The target is an IS110 family transposase from Hungatella xylanolytica.

Target sequence: MKEKNRLPLNAFFVGIDIASRIHVISALDFNQQFFIKMKPVENTQEGAVLLESLIVDVLTANHQFKYVVIGMESTGFYGVHLANFLSSSELLTPFSVRVYCLNPKEVKKLQEILQ

Starting minibinder sequence: DDEDDFDEEELVKIAIQLFKNLSPKFNIPISDNKFEKLFNFFEDLIEDIENNPFFFEFFDEDDDDDDFEDLVISIRAILIILIIIALRRRKKRR

In silico complex, binder last:
């Protein structure tokens, strides 16, 4: 049996819950150990810079991480602006940053199951 | 062919295990009858991802590759991220 489904042990996973005023960030490694747990940042340019710095601080303090994968819901202008900011970050580029925008319908389906 | 089927069942099992590991960390108990719905949800989601690579919006060009391995890695990352977001939102509103 050959393992084809490899999750890089050296990847840092960042999930961003996008909202109109506040974004909430959680981030963990392959073993699901949290490095950032439900940290709020404002939906402002200052908040985006803070979010970037939070991610960079973890990556520079934890040399096992070589890649960063960021995901958020694609909800209107706010999500797109943040996704563009992070995907073009000069500070995250050395970590081969990838930004994924989740389909809001799938997030909603999962939320409805949880209710 | 073989590669597509080879990983799909494992990915669903991984998604369910990730959900079971993460939901207690958000202090959200999930009843047993909801796990059947979760299994069906992840099964459909993974199938949709495999049939539509554009299902995820990318904000950088990914023009080099071994596309299949990158897609499989992306699926695991997306599952983790989706689960974190959904559990966070349930914790905020009950």
């Amino acid at each position: 049996m050959k393992e084809k489904n490899r999750l890089p042990l050296n990847a840092f996973f960042v999930g961003i819950d996008i909202a109109s005023r506040i974004h909430v960030i959680s981030a963990l490694d392959f073993n699901q150990q949290f490095f950032i747990k439900m940290k709020p940042v404002e939906n402002t340019q200052e908040g985006a810079v803070l979010l970037e710095s939070l991610i960079v601080d973890v990556l520079t303090a934890n040399h096992q991480f070589k890649y960063v994968v960021i995901g958020m819901e694609s909800t209107g202008f706010y999500g797109v602006h943040l996704a563009n900011f992070l995907s073009s970050s000069e500070l995250l580029t050395p970590f081969s940053v990838r930004v994924y925008c989740l389909n809001p319908k799938e997030v909603k389906k999962l939320q409805e199951i949880l209710q | 062919d073989d590669e597509d089927d080879f990983d799909e069942e494992e990915l669903v099992k991984i998604a369910i295990q990730l959900f079971k590991n993460l939901s207690p960390k958000f202090n959200i108990p999930i009843s047993d009858n909801k796990f059947e719905k979760l299994f069906n949800f992840f099964e459909d989601l993974i199938e949709d991802i495999e049939n539509n690579p554009f299902f995820f919006e990318f904000f950088d060009e990914d023009d080099d590759d071994d596309d299949f391995e990158d897609l499989v890695i992306s699926i695991r990352a997306i599952l983790i991220i989706l689960i974190i977001i959904a559990l966070r939102r349930r914790k905020k509103r009950r």

All structures and effects on binding described here are computed predictions, and none has been measured.

## Candidate 1: position 78

The substitution is I to R at position 78, in the binder's third helix, and it scores above the starting design. The isoleucine rests against target Y100. Arginine keeps that contact and adds a hydrogen bond, which probably helps because tyrosine offers both a ring to lie against and a polar hydroxyl. Nearby, binder I81 and I85 gain contact with target L102. This candidate becomes the parent sequence.

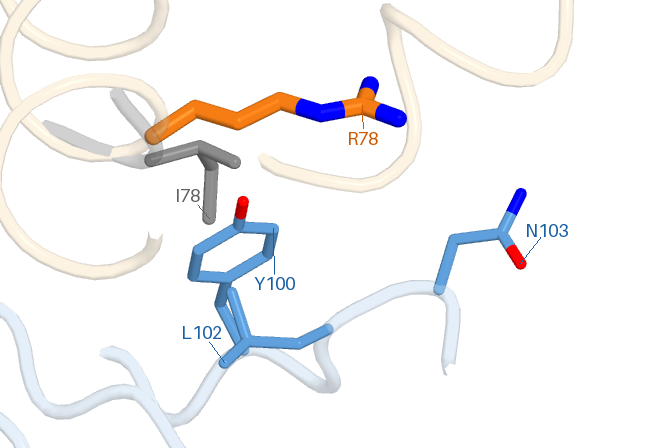
I to R at position 78 beside target Y100, L102 and N103, with the old side chain gray, the new one orange and target residues blue. These views use one predicted model apiece and draw its polar contacts as dashes; the description keeps to bonds found in a majority of the models.

## Candidate 2: positions 6, 18 and 70

Combining F to E at position 6, L to Q at position 18 and D to E at position 70 is computed to be unfavorable. Positions 6 and 70 have no lasting target contact in either form. In the first helix, L18 grazes target Q32, and glutamine only brushes Q32 and F30. Binder N21 loses its hydrogen bond to Q32, a possible cost that cannot be assigned to any one substitution.

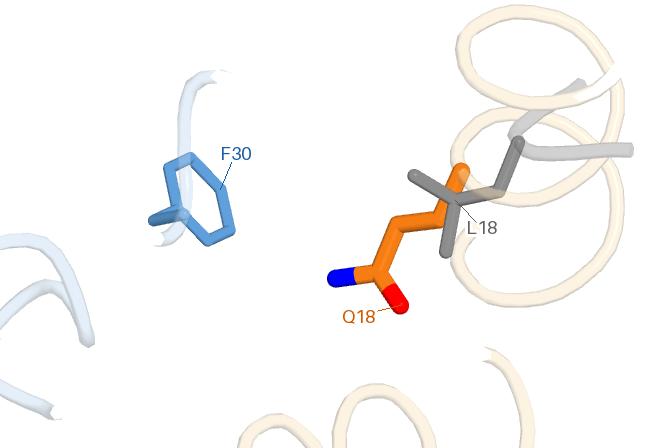
L to Q at position 18 near target F30, with the old binder laid onto the new pose.

## Candidate 3: position 91

With K to R at position 91, the candidate scores below the parent sequence. The lysine, late in the third helix, lies against target M38, whereas arginine finds no steady partner. Since the charge is unchanged, the likely loss is the fit between lysine's hydrocarbon stem and the methionine.

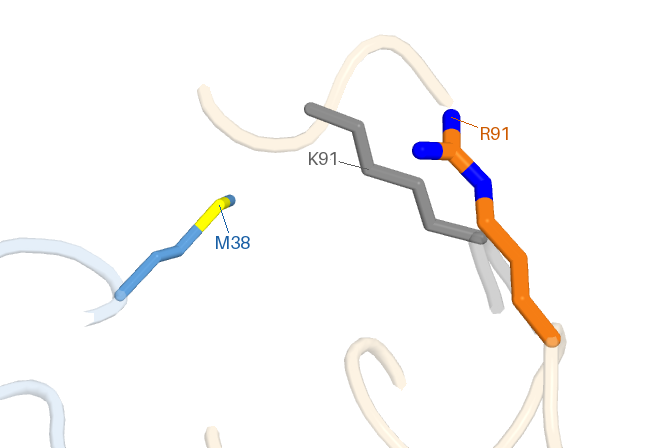
K to R at position 91 beside target M38.

## Candidate 4: position 41

Changing F to L at position 41, in the second helix, is computed to be unfavorable. Phenylalanine covers target E106, K109, L110 and I113 along a helix. Leucine reaches the same residues, but its smaller side chain probably covers them less fully. Binder F19 also trades target L114 for L110, and N21 loses its hydrogen bond to target Q32.

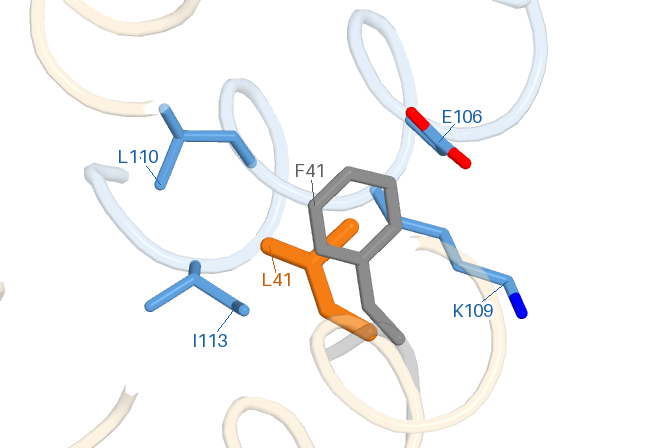
F to L at position 41 against target E106, K109, L110 and I113, with the old binder laid onto the new pose.

## Candidate 5: positions 1, 48 and 80

This candidate carries D to S at position 1, D to K at position 48 and I to W at position 80, and scores far below the parent sequence. Position 1 stays clear of the target. Lysine at 48 turns a repulsion with target E106 into a salt bridge, but sits near the like charge of target K109. Isoleucine at 80 fits against target F13 and L28, while tryptophan spreads further, to D29, F30 and Q32. The large ring may crowd this site, although its effect is not isolated.

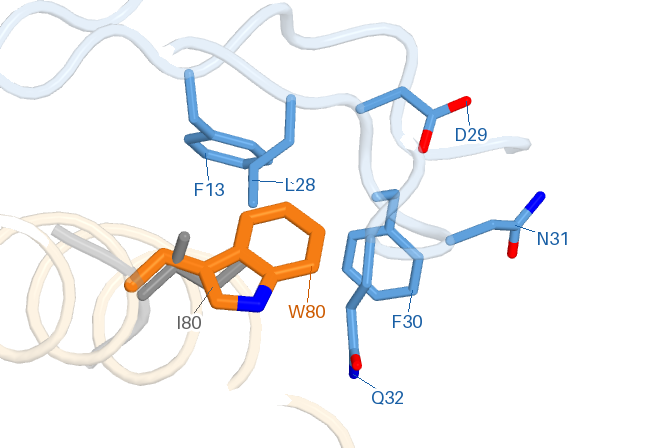
I to W at position 80 among target F13, L28, D29, F30, N31 and Q32.

## Candidate 6: positions 58, 87 and 89

Together, F to W at position 58, L to Y at position 87 and R to A at position 89 score below the parent sequence. The binder shifts on the target. Loop residue 58 leaves target Y100 for a patch including L7, P8, Y67 and R98, and residue 87 goes from grazing target L114 to resting on M38. Alanine at 89 cannot keep arginine's salt bridges with target D17 and E73. Losing those charge pairs plausibly outweighs the new aromatic contacts, but the effects cannot be separated.

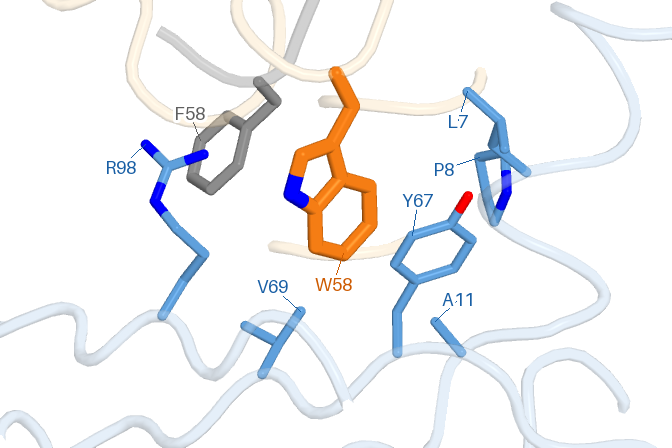
F to W at position 58 near target L7, P8, A11, Y67, V69 and R98, with the old binder laid onto the new pose.

## Candidate 7: positions 18, 26 and 82

The set of L to K at position 18, F to M at position 26 and L to E at position 82 is computed to be strongly unfavorable. No reliable binding arrangement emerges, so only the old contacts can be read. Binder L18 skims target Q32, F26 leans on target F34, and L82 sits against target V107 and L110. Placing a carboxylate on that nonpolar surface is probably costly, and removing the ring at 26 may also contribute.

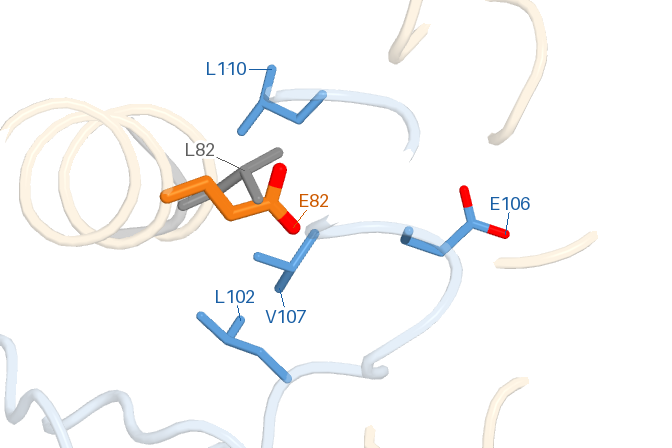
L to E at position 82, shown with target L102, E106, V107 and L110.

## Candidate 8: positions 14, 70 and 82

Introducing I to S at position 14, D to E at position 70 and L to I at position 82 is computed to be favorable. Only position 82 contacts the target consistently, moving from V107 and L110 to E106 and V107 while remaining hydrophobic. Elsewhere, binder F59 gains contact with target Y67, V72 with target F30, and I73 with target A11. The branched isoleucine may seat the third helix better, though the other substitutions could act indirectly. All three enter the parent sequence.

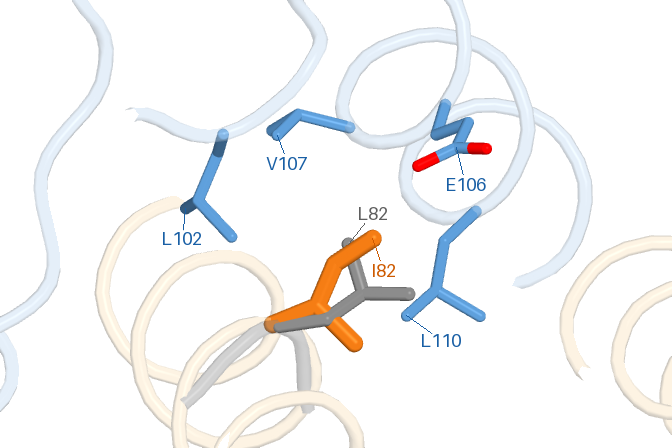
L to I at position 82 beside target L102, E106, V107 and L110.

## Candidate 9: position 81

A single substitution, I to L at position 81, scores far below the parent sequence. From the middle of the third helix, isoleucine contacts target strand residues V14, G15, V69 and G71, along with L102. Leucine loses G15 and V69 and picks up I70 and Y100. The two side chains have the same size but branch differently, which suggests that this site selects closely for shape.

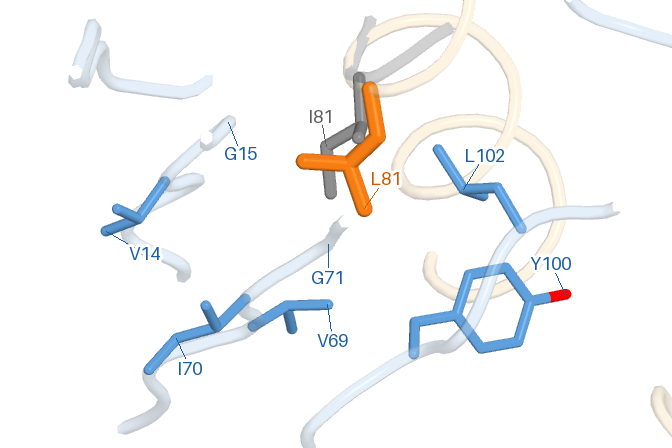
I to L at position 81 among target V14, G15, V69, I70, G71, Y100 and L102.

## Candidate 10: position 30

The candidate with I to V at position 30 scores about level with the parent sequence, which is kept. Both versions of this loop residue only skim target L114, so removing a carbon apparently sacrifices little.

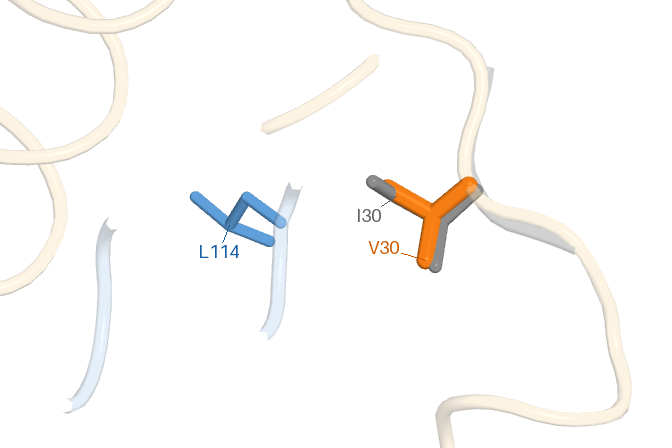
I to V at position 30 near target L114.

## Candidate 11: positions 84, 85 and 88

Making I to V at position 84, I to M at position 85 and R to W at position 88 is computed to be highly unfavorable. Valine keeps target L28 but no longer reaches G15 or S26. Methionine leaves target I16 for G15 and E73. Tryptophan gives up arginine's salt bridge with target D17 and lies against F34, K37 and M38. The binder also shifts, suggesting that this stretch of helix helps fix its placement, although no single substitution can be blamed.

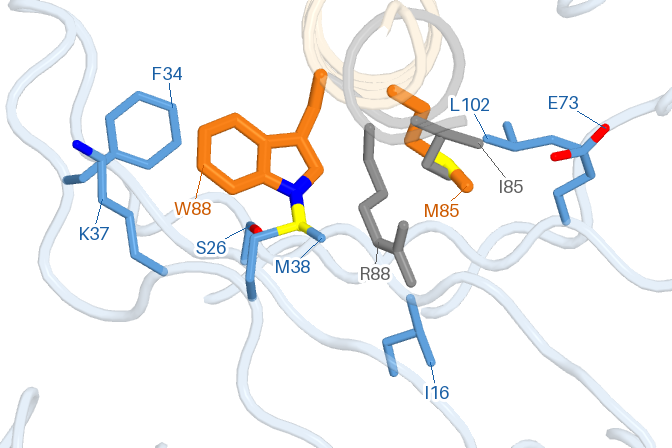
I to M at position 85 and R to W at position 88, with target I16, S26, F34, K37, M38, E73 and L102.

## Candidate 12: positions 38, 59 and 67

With L to V at position 38, F to G at position 59 and D to L at position 67, the design scores far below the parent sequence. In the second helix, the shorter valine touches target L110 instead of I113. Glycine removes the ring that meets target Y67 and may loosen its loop. Position 67 of the binder makes no stable contact either way. Reduced hydrophobic coverage is a reasonable explanation for the combined result.

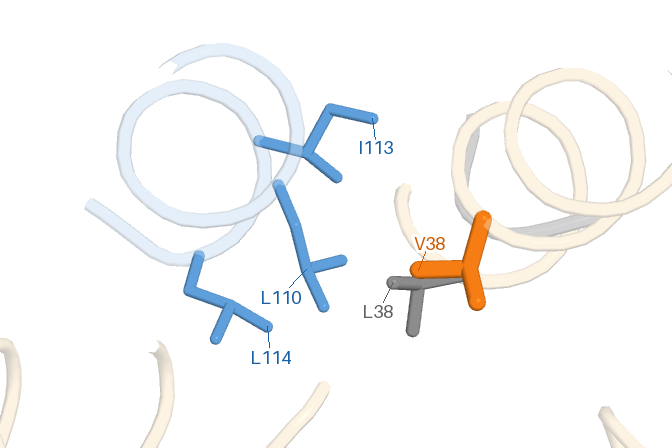
L to V at position 38 beside target L110, I113 and L114.

## Candidate 13: position 73

The substitution I to L at position 73 is computed to be unfavorable. Isoleucine, in the third helix, nestles against target P8, A11 and Y67. Leucine keeps P8 and reaches L7, but leaves the strand residues A11 and Y67. As at position 81, the location of the branch appears to matter.

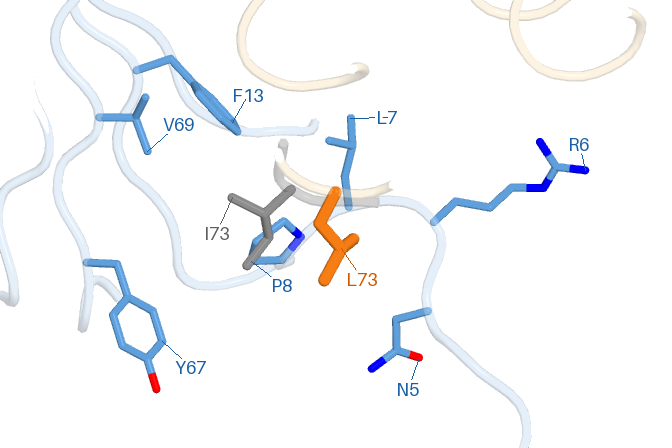
I to L at position 73 among target N5, R6, L7, P8, F13, Y67 and V69.

## Candidate 14: position 90

Replacing R with F at position 90 is computed to be roughly neutral, and the parent sequence stands. Arginine lies against target L114 and hydrogen bonds to its backbone. Phenylalanine cannot form that bond, but contacts both L114 and Q115. Either the added contact compensates or the bond contributes little.

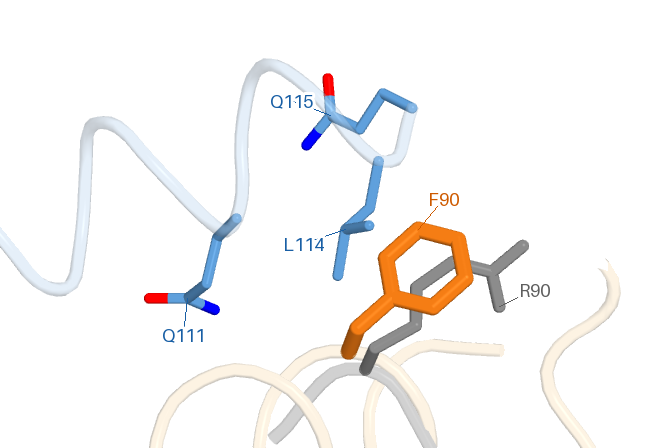
R to F at position 90 near target Q111, L114 and Q115.

## Candidate 15: position 41

F to L at position 41, now made in the parent sequence from candidate 8, scores far below it. Leucine still meets target K109, L110 and I113, but this time loses E106. The penalty appears in both backgrounds, supporting the inference that this helical surface prefers the broad aromatic ring.

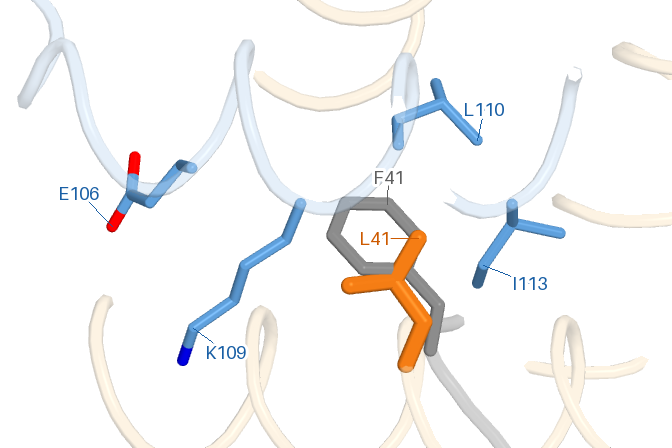
F to L at position 41 against target E106, K109, L110 and I113.

## Candidate 16: positions 44, 76 and 90

The combination of D to S at position 44, R to W at position 76 and R to N at position 90 scores about the same as the parent sequence and is not adopted. Serine drops a marginal contact with target K109. Tryptophan keeps target F30 and exchanges F13 for P8, but loses arginine's hydrogen bond to the F30 backbone. Asparagine stays against target L114 without bonding to its backbone. Binder E69 gains a hydrogen bond to target Y67, and E70 a salt bridge with target R98, so gains may offset losses.

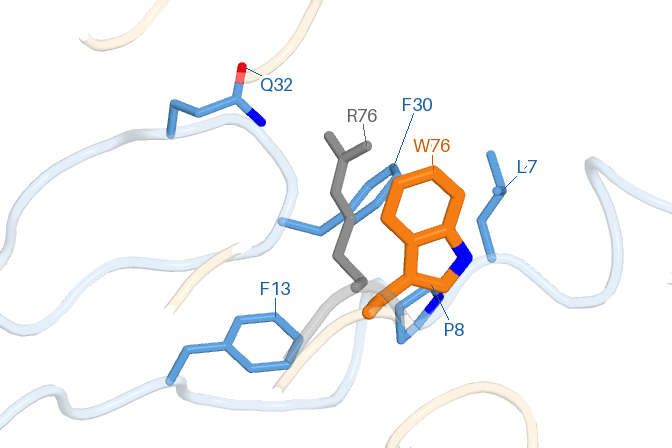
R to W at position 76 among target L7, P8, F13, F30 and Q32.

## Candidate 17: position 69

Changing E to P at position 69 is computed to be strongly unfavorable. Glutamate only brushes target R6, L7, P8, N10 and Y67, and proline has no steady contact. Such light contacts hardly explain the size of the penalty. Proline lacks a backbone amide hydrogen and restricts the chain, so it may distort the early part of the third helix.

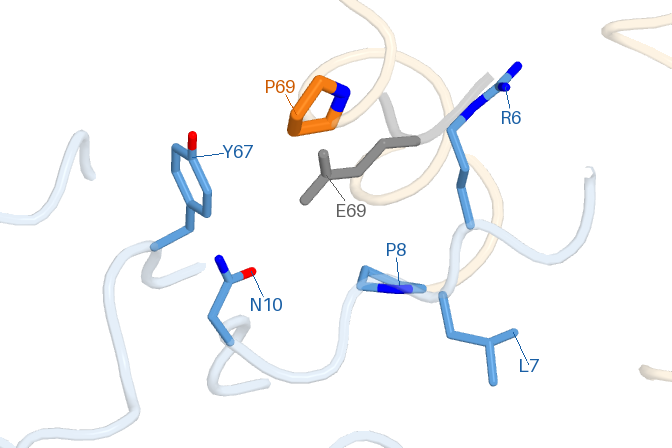
E to P at position 69 near target R6, L7, P8, N10 and Y67.

## Candidate 18: position 37

With K to A at position 37, the candidate scores on a par with the parent sequence, which is retained. Both side chains touch target I113 from the second helix, suggesting that lysine's length and charge add little here.

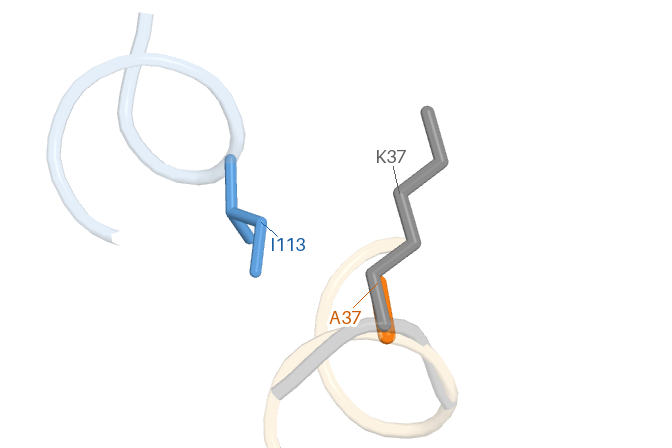
K to A at position 37 beside target I113.

## The resulting design

The best design is candidate 8, which scores far above the start and has a confidently predicted interface. It carries I to S at position 14, D to E at position 70, I to R at position 78 and L to I at position 82.

Final sequence: DDEDDFDEEELVKSAIQLFKNLSPKFNIPISDNKFEKLFNFFEDLIEDIENNPFFFEFFDEDDDDDDFEELVISIRARLIIIIIIALRRRKKRR

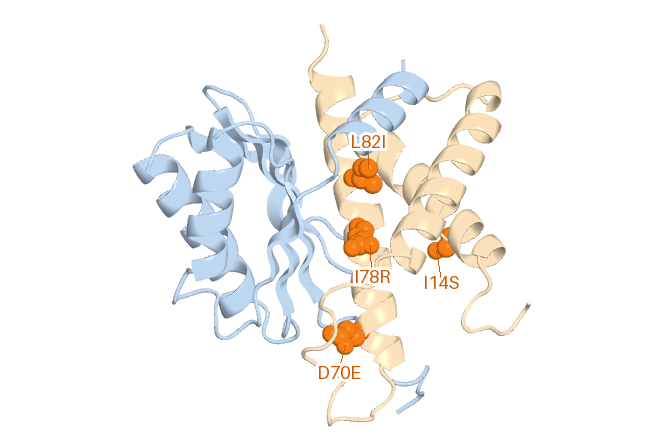
The final complex, with the target pale blue, the binder pale orange and side chains that differ from the start as orange spheres.

The predictions favor a binder whose third helix lays closely fitted hydrophobic side chains across the target's strands. Isoleucine is preferred to leucine at positions 73 and 81. Isoleucines at 80, 82, 84 and 85 extend this surface, though their substitutions are tested only in groups. On the second helix, position 41 favors phenylalanine against target E106, K109, L110 and I113.

Around this core, the predictions favor arginine at 78 against target Y100 and lysine at 91 against target M38. Binder R88 and R89 appear worth keeping for the acidic patch of target D17 and E73, again on grouped evidence. Positions 30, 37 and 90 tolerate the replacements tried.

The predictions argue against leucine at 41, 73 or 81, arginine at 91 and proline at 69. With less certainty, they also disfavor tryptophan at 80, a negative charge at 82, smaller side chains at 38 and 59, and removal of the salt bridges at 88 and 89.